# Shaping a helical minibinder against a glycosyl transferase family 28 protein

The starting design is a 70-residue minibinder with three helices, modelled against a glycosyl transferase family 28 C-terminal domain-containing protein from Caldilineae. Its third helix supplies most of the interface, with support from the other two. All structures here are predictions, and every verdict on binding is computed from them rather than measured.

Target sequence: MIFCTVGTTEFDPLVQAMDALAPGMDEPVIFQIGQGVYEPVHGEWFRFRSSIEDLVAEASLVVAHGGFGTTVEVLQSETPLVSVPNPDRYDQHQEAILRRFETDGYLVACYDLADLANAITHARTTPLRRYPRPQTTLHLEIGAFLANRRR

Starting design: SRLERILRKPREDMTPEEQVIVEIAKEVAEAAERLERARASGRASSRTIRRLRKEWENRVWLLEMFLRDN

Computed backbone of the complex, before any changes:
């Protein structure tokens, strides 16, 4: 199945665009609409769950808002990802992060919903990089350095 | 380390990428602090501790990505 998620936020344009594509998909679409008001008509939907890990792991593709938490969760499950930044919740810092993931080949970024169908096809047909596991001690290095700095 | 050199620079001497690295490093420290406060309280649920640890680990992973492929 395809999992379309806006996390716990709202991004009705993404949900609407994916709902319009859902009848043409060769798989069912499940939607997490969060706080949005648009209710999809071409797939099951829900607002919130205690965990989405099982849905992400089961999905053949995730179409998600560009939130960092969702991005990392999907990449760590090695599920192909189309990431759609929400212009109403997007800042320069989050843009730089998304562009780095895209440039490094971890995901397909979709900046214009008119391109969503093409972005989905690209993510299904292009091998995406697997993200390596983090170092366990780096946070200690940062914490010690910042504690020693005087403002 | 590269991270230490970046963190010691004045902001005006940082590249745009280095500025992003600094912001991510601050987020790692903030996530670690939230986790430590929850642990030190002795009152946080196991679910809350697991959530805060995951949030911190995800920020560490992001920082490593920006540092590893420089």
């Amino acid at each position: 199945m395809i999992f379309c998620t806006v996390g716990t936020t709202e991004f009705d344009p993404l949900v609407q665009a994916m709902d319009a594509l859902a009848p043409g998909m060769d798989e069912p679409v499940i939607f997490q609409i969060g706080q949005g008001v648009y209710e999809p008509v071409h797939g099951e939907w829900f607002r919130f769950r205690s965990s989405i890990e099982d849905l992400v792991a089961e999905a053949s593709l995730v179409v998600a808002h560009g939130g960092f938490g969702t991005t990392v969760e999907v990449l760590q499950s090695e599920t192909p990802l189309v990431s759609v930044p929400n212009p109403d919740r997007y800042d320069q810092h989050q843009e730089a992060i998304l562009r780095r993931f895209e440039t490094d080949g971890y995901l397909v970024a979709c900046y214009d919903l008119a391109d969503l169908a093409n972005a989905i096809t690209h993510a299904r047909t292009t091998p995406l990089r697997r993200y390596p596991r983090p170092q366990t001690t780096l946070h200690l290095e940062i914490g010690a350095f910042l504690a020693n700095r005087r403002r | 380390s590269r991270l230490e050199r970046i963190l010691r620079k004045p902001r005006e001497d940082m590249t745009p990428e280095e500025q992003v690295i600094v912001e991510i490093a601050k987020e790692v420290a903030e996530a670690a602090e939230r986790l430590e406060r929850a642990r030190a309280s002795g009152r946080a649920s196991s679910r809350t501790i697991r959530r805060l640890r995951k949030e911190w680990e995800n920020r560490v992973w992001l920082l490593e990505m920006f540092l590893r492929d420089n």

Along helix 3, Leu62, Met65 and Phe66 cover a patch formed by target Phe68, Ile97, Arg100 and Phe101, while Trp61 reaches the target loop at Tyr131 and Pro134. Helix 2 runs past target His93 and Ile142, and helix 1 rests on target Phe145. Each mutant is built from, and compared with, the best design so far, called the parent. Residues belong to the binder unless assigned to the target.

## The hydrophobic face and its edges

The first mutant combines Leu3 to Phe, Leu7 to Tyr, Val60 to Leu and Met65 to Gln, and is predicted to be deleterious. In the parent, the leucines meet target Ile142 and Phe145, and Met65 lies among target Phe101, Tyr106 and Tyr131. Polar glutamine may suit those rings poorly, but the mutant cannot be placed reliably.

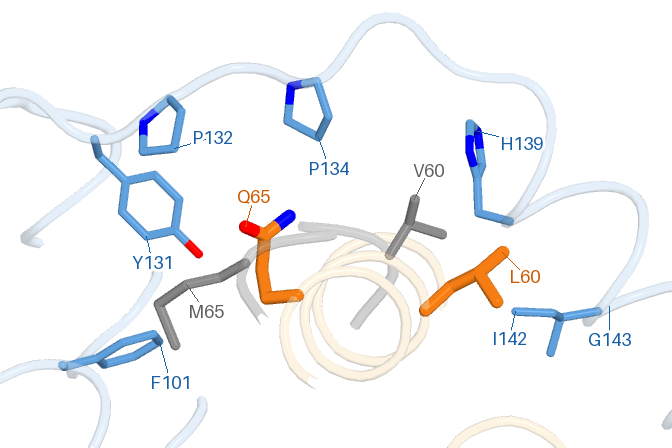
Met65 to Gln and Val60 to Leu, with old side chains gray, new ones orange, and target residues including Phe101, Tyr131 and His139 blue. The close-ups each come from a single predicted structure, whose polar contacts are dashed; the text follows the consensus of the predictions, so the two can differ.

Leu7 to Val, Glu57 to Met and Arg68 to Met are together predicted to be neutral. Valine preserves the contacts with target Phe145 and Arg149, while neither methionine finds a lasting partner. The parent stays.

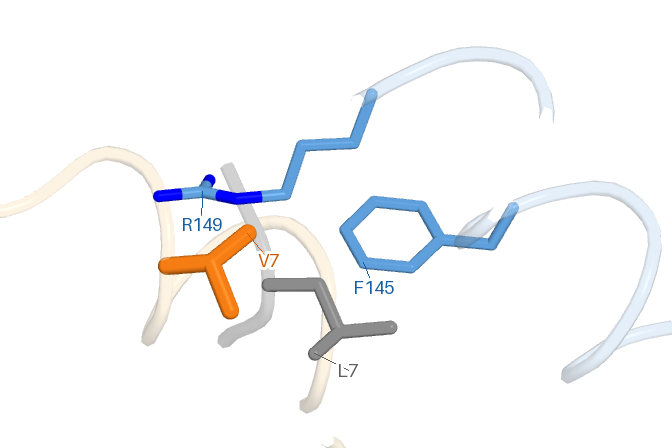
Leu7 to Val beside target Phe145 and Arg149.

With Val20 to Ala, Ile24 to Arg, Leu62 to Ile and Met65 to Ile, predicted affinity falls. No dependable pose emerges. A charge near target Ile97 could be responsible, as could β-branched side chains fitting poorly against target Phe101.

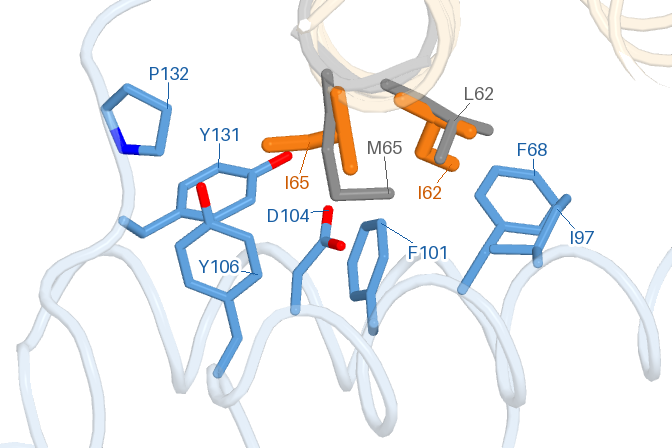
Met65 to Ile and Leu62 to Ile near target Phe68, Ile97 and Phe101.

Glu36 to Gln leaves predicted affinity about the same and is not kept. Neither side chain engages the target steadily from this helix 2 position.

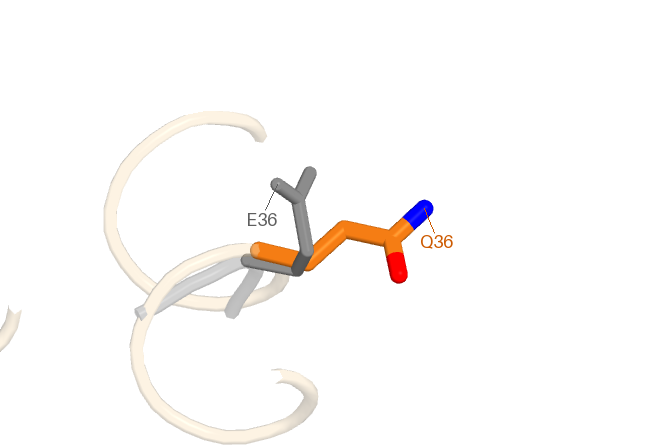
Glu36 to Gln, with no target residue close enough to draw.

Ala29 to Phe is computed to be neutral. The ring extends a helix 2 contact with target Leu146 to target Ile142 and Gly143, but the extra packing brings no clear gain, and the parent is retained.

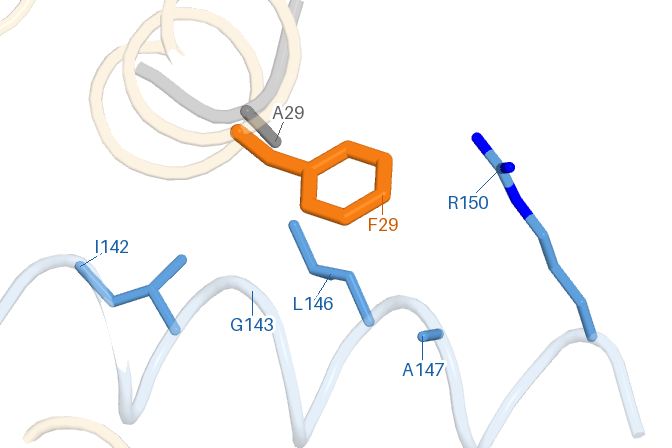
Ala29 to Phe beside target Ile142, Gly143 and Leu146.

## Helix 3 between target His139 and Phe68

Arg37 to Asp, Glu57 to Ile and Val60 to Ala are jointly predicted to be beneficial. Glu57 had no stable partner, whereas Ile57 meets target Pro134 and His139. Ala60 settles against that histidine, which valine only grazed, and position 37 stays out of contact. The binder shifts, perhaps because the smaller alanine lets the helix seat closer, though no edit is isolated. This mutant becomes the parent.

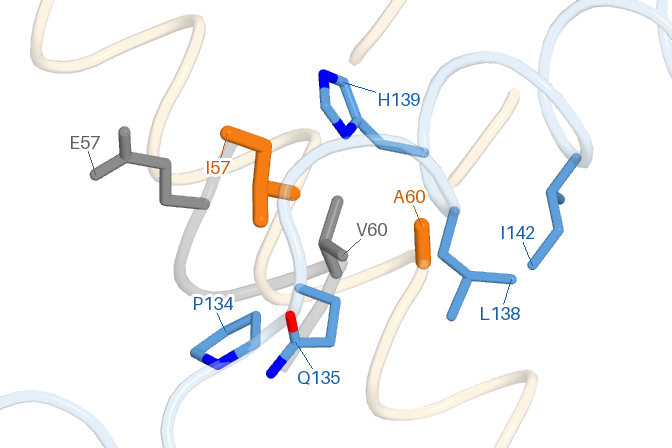
Val60 to Ala and Glu57 to Ile near target Pro134, Leu138 and His139.

Combining Leu3 to Asn, Glu4 to Met, Arg59 to Leu and Phe66 to Leu is computed to be strongly unfavorable. The edits disturb positions touching target Phe145 and Phe68, and remove a ring from target Ile97 and Arg100. With no trustworthy pose, the cause remains open.

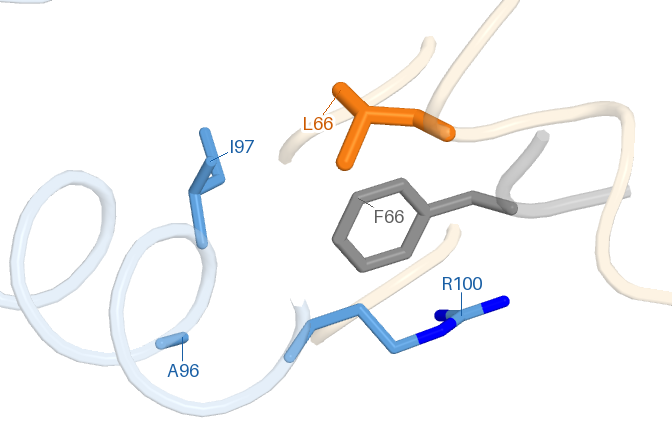
Phe66 to Leu beside target Ala96, Ile97 and Arg100.

With Arg59 to Trp alone, predicted affinity rises. Arginine lay against target Phe68; the indole spans target Phe68 and Ile97. A broad, uncharged ring probably covers this hydrophobic patch better than a flexible, charged chain. Trp59 is carried forward.

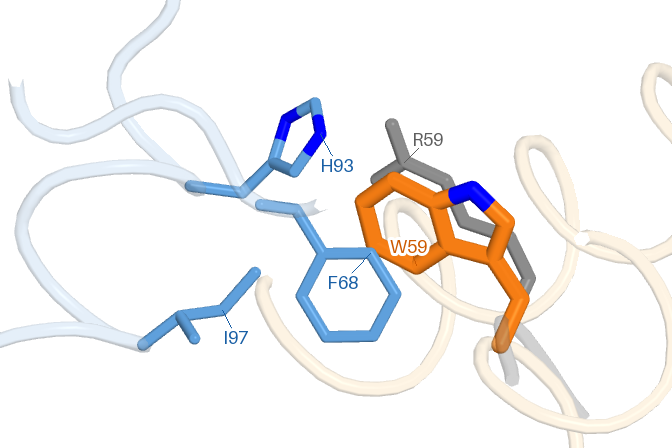
Arg59 to Trp among target Phe68, His93 and Ile97.

## The target's Tyr131 loop and the wider interface

The mutant carrying Glu23 to Gly, Ala29 to Phe, Glu36 to Gln and Asn58 to His is computed to be favorable. Asn58 touched target Phe68, Val72 and Gln76; histidine keeps the valine contact, reaches target Pro134 and hydrogen-bonds to target Tyr131. Gly23 largely withdraws from target His93, which Ile24 and Trp59 now contact. The edits at 29 and 36 were individually neutral in the starting design, pointing tentatively to His58 or Gly23. All four enter the parent.

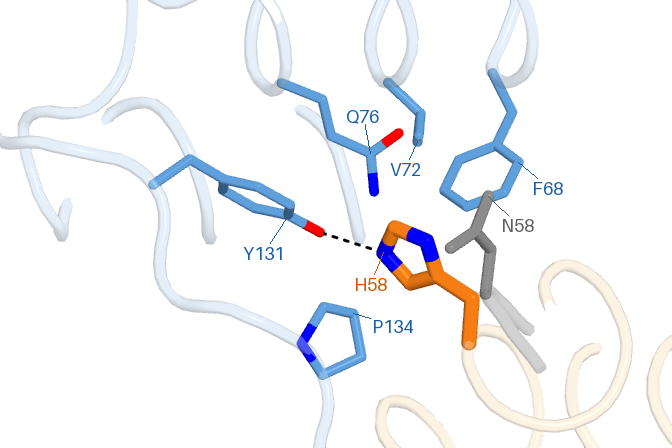
Asn58 to His near target Val72, Tyr131 and Pro134.

Trp61 to Ala makes predicted affinity fall sharply. Tryptophan lies along the target loop from Tyr131 to Thr136, whereas alanine reaches only target Pro134 and Thr136. His58 also loses its hydrogen bond to target Tyr131. The large ring appears to anchor this region.

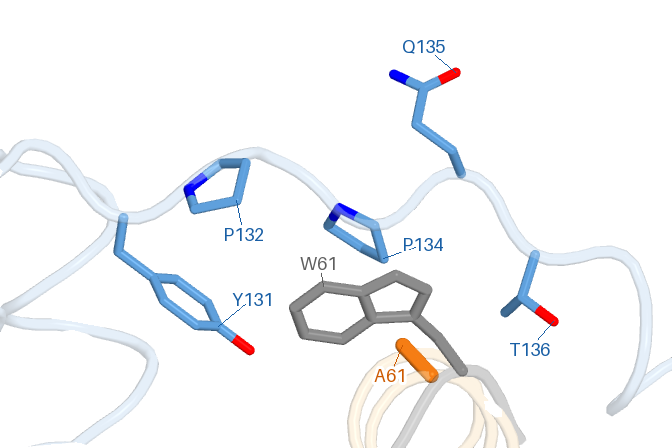
Trp61 to Ala against target Tyr131, Pro134 and Thr136.

Glu12 to Ser is predicted to be neutral and is not adopted. Position 12 lies in a binder loop, where neither residue holds a target contact.

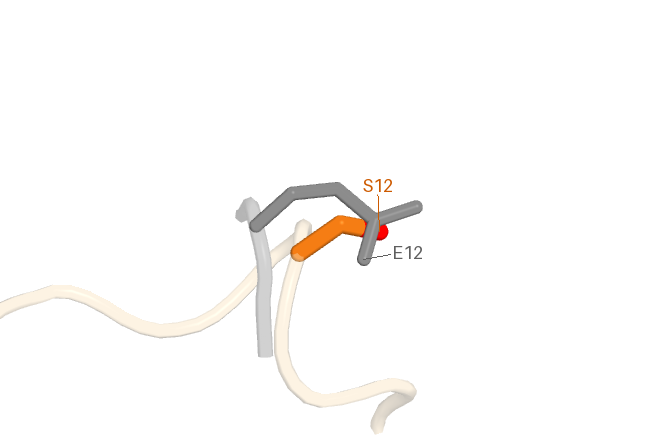
Glu12 to Ser, with no target residue within drawing range.

## Around target His93 and Ile97

Gly23 to Asp, Phe29 to Ala, His58 to Asn and Trp59 to Arg are together predicted to be highly deleterious. The binder shifts, and Asp23 hydrogen-bonds to target Gln92 and His93. Those bonds apparently cannot make up for the rings withdrawn from target Leu146, Tyr131 and Ile97.

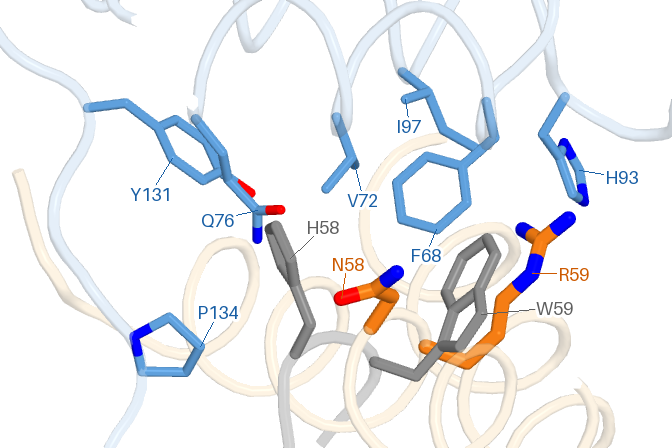
His58 to Asn and Trp59 to Arg near target Phe68, Ile97 and Tyr131.

For Gly23 to Asn, Glu27 to Asp, Gln36 to Arg and Trp56 to Phe, predicted affinity falls steeply. Asp27 still hydrogen-bonds to target His93, and Phe56 still meets target His139. Asn23 now touches target His93 while Trp59 loses it, but such modest changes do not explain so large a drop.

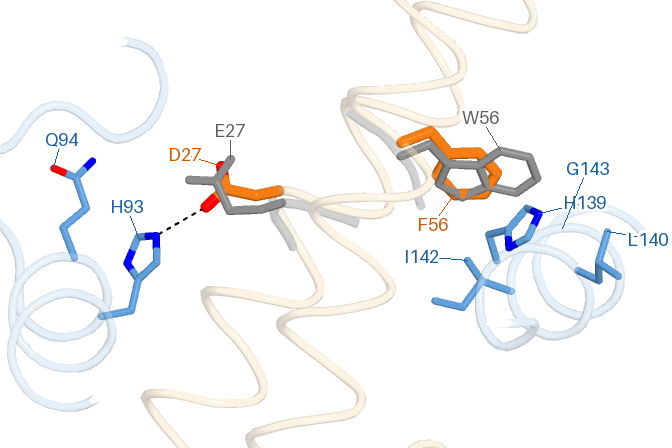
Glu27 to Asp and Trp56 to Phe near target His93 and His139.

A mutant with Val20 to Ala, Glu27 to Leu, Gln36 to Thr and Leu63 to Phe is computed to be very unfavorable. Ala20 no longer reaches target Gln92 or Ala96. Leu27 removes a charge near target Asp91 but cannot hydrogen-bond to target His93, which also loses Trp59. Phe63 keeps leucine's contact with target Leu138, so the damage may lie mainly along helix 2.

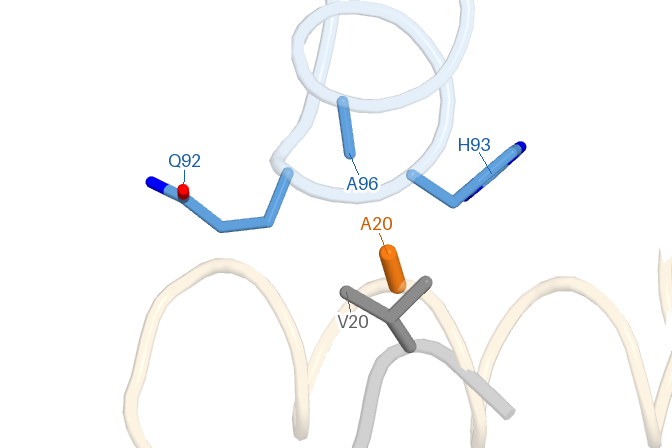
Val20 to Ala beside target Gln92, His93 and Ala96.

Ile24 to Ser, Ala60 to Val, Phe66 to Gln and Asp69 to Glu are predicted to be severely deleterious as a set. The mutant's placement is uncertain. In the parent, Ile24 and Phe66 both cover target Ile97, a role that polar replacements probably fill poorly.

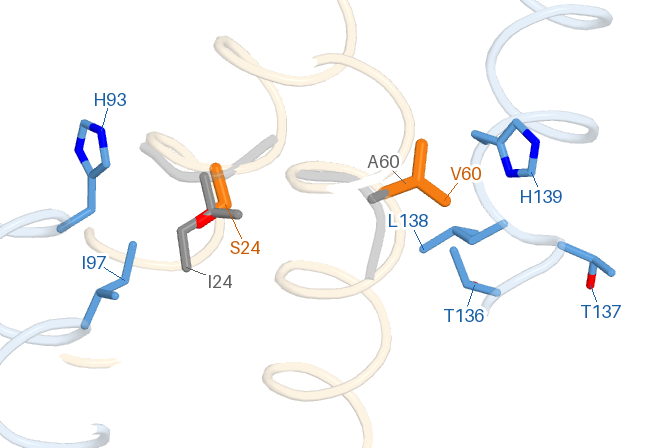
Ala60 to Val and Ile24 to Ser, laid onto the parent's pose, near target His93, Ile97, Leu138 and His139.

Leu62 to Thr lowers predicted affinity. This helix 3 position keeps target Phe68 but trades target Phe101 for Ile97, and Trp61 slips off target Tyr131. Short, polar threonine likely fills the space between the phenylalanines less well.

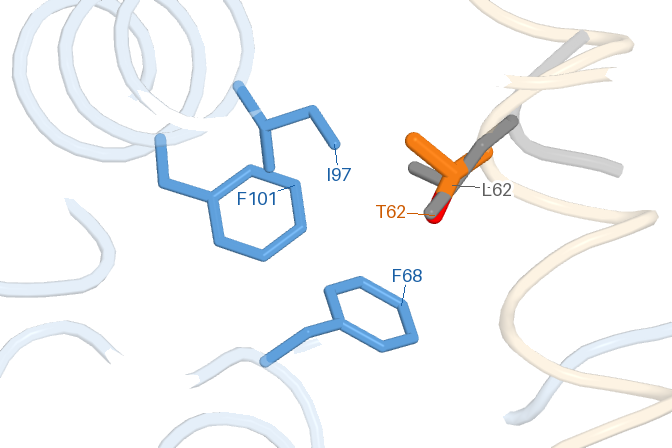
Leu62 to Thr among target Phe68, Ile97 and Phe101.

## Helices 2 and 3 from target Gln92 to Leu138

Together, Val20 to Ile, Ile57 to Leu, Trp59 to Phe and Ala60 to Val are computed to be strongly unfavorable. No convincing binding mode is found. Every edit preserves hydrophobic character, suggesting that size and shape matter where these residues meet target His93, Ile97 and His139.

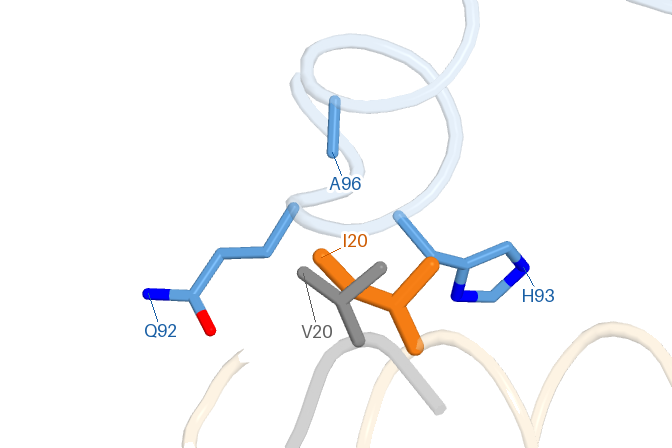
Val20 to Ile beside target Gln92, His93 and Ala96.

With Gln19 to Ser, Trp56 to Gln, Trp59 to Leu and Glu64 to Leu, predicted affinity falls far below the parent's. The hydrogen bonds from Gln19 to target Gln92 and from Glu64 to target Thr136 disappear. Leu59 retains only target Phe68, and Trp61 covers less of the target loop. Any of these losses could contribute.

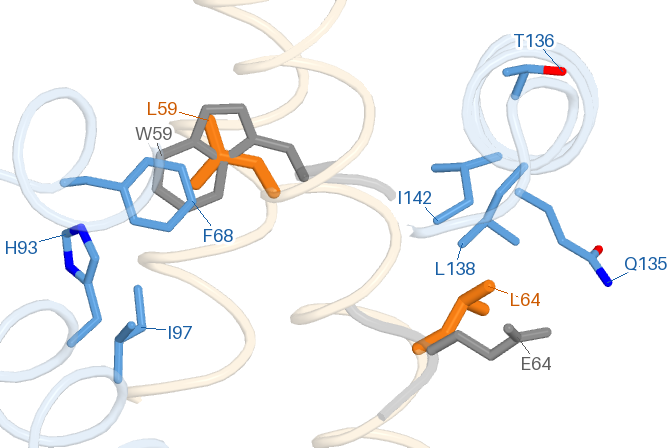
Trp59 to Leu and Glu64 to Leu near target Phe68, Ile97, Thr136 and Leu138.

The combination of Val20 to Leu, Ile24 to Ala, Arg53 to Ser and Ala60 to Asn is predicted to be highly deleterious. Its pose is unresolved, but Ala24 may leave a gap over target His93 and Ile97, and Asn60 may crowd target Leu138 and His139.

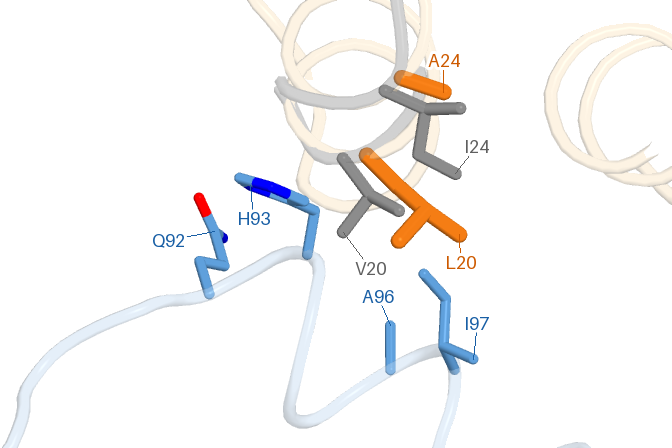
Val20 to Leu and Ile24 to Ala, laid onto the parent's pose, near target Gln92, His93, Ala96 and Ile97.

## The assembled interface

The best design overall is: SRLERILRKPREDMTPEEQVIVGIAKEVFEAAERLQDARASGRASSRTIRRLRKEWIHWAWLLEMFLRDN

It carries Glu23 to Gly, Ala29 to Phe, Glu36 to Gln, Arg37 to Asp, Glu57 to Ile, Asn58 to His, Arg59 to Trp and Val60 to Ala. Its interface is modelled with confidence, and its predicted binding is far better than the starting design's.

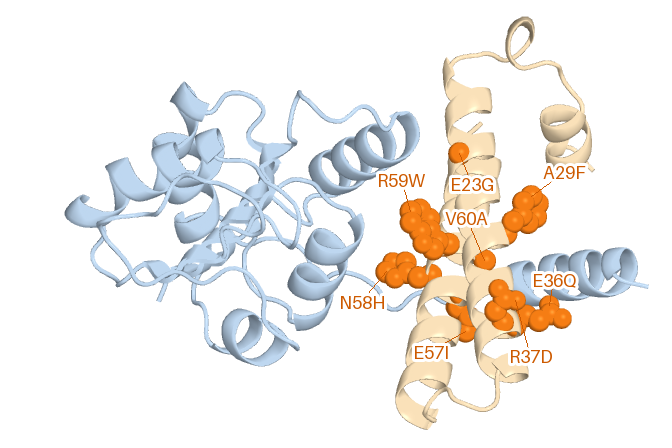
The final complex, with the target pale blue, the binder pale orange and side chains that differ from the start as orange spheres.

The predictions favor large hydrophobic side chains at particular points on helix 3. Single edits give the firmest evidence: Trp59 across target Phe68 and Ile97, Trp61 along the target's Tyr131 loop, and Leu62 against target Phe68 and Phe101.

Grouped edits more tentatively favor small Ala60 and nonpolar Ile57 by target His139, His58 by target Tyr131, and Phe66 over target Ile97. Around target His93 they favor Val20, Ile24 and a minimal Gly23. Gln19, Glu27 and Glu64 supply modelled hydrogen bonds, whereas the single edits at 12 and 36 make little difference.

The predictions argue against shrinking the hydrophobic anchors or making them polar and, less certainly, against enlarging position 60 or replacing the hydrogen-bonding glutamates with leucine.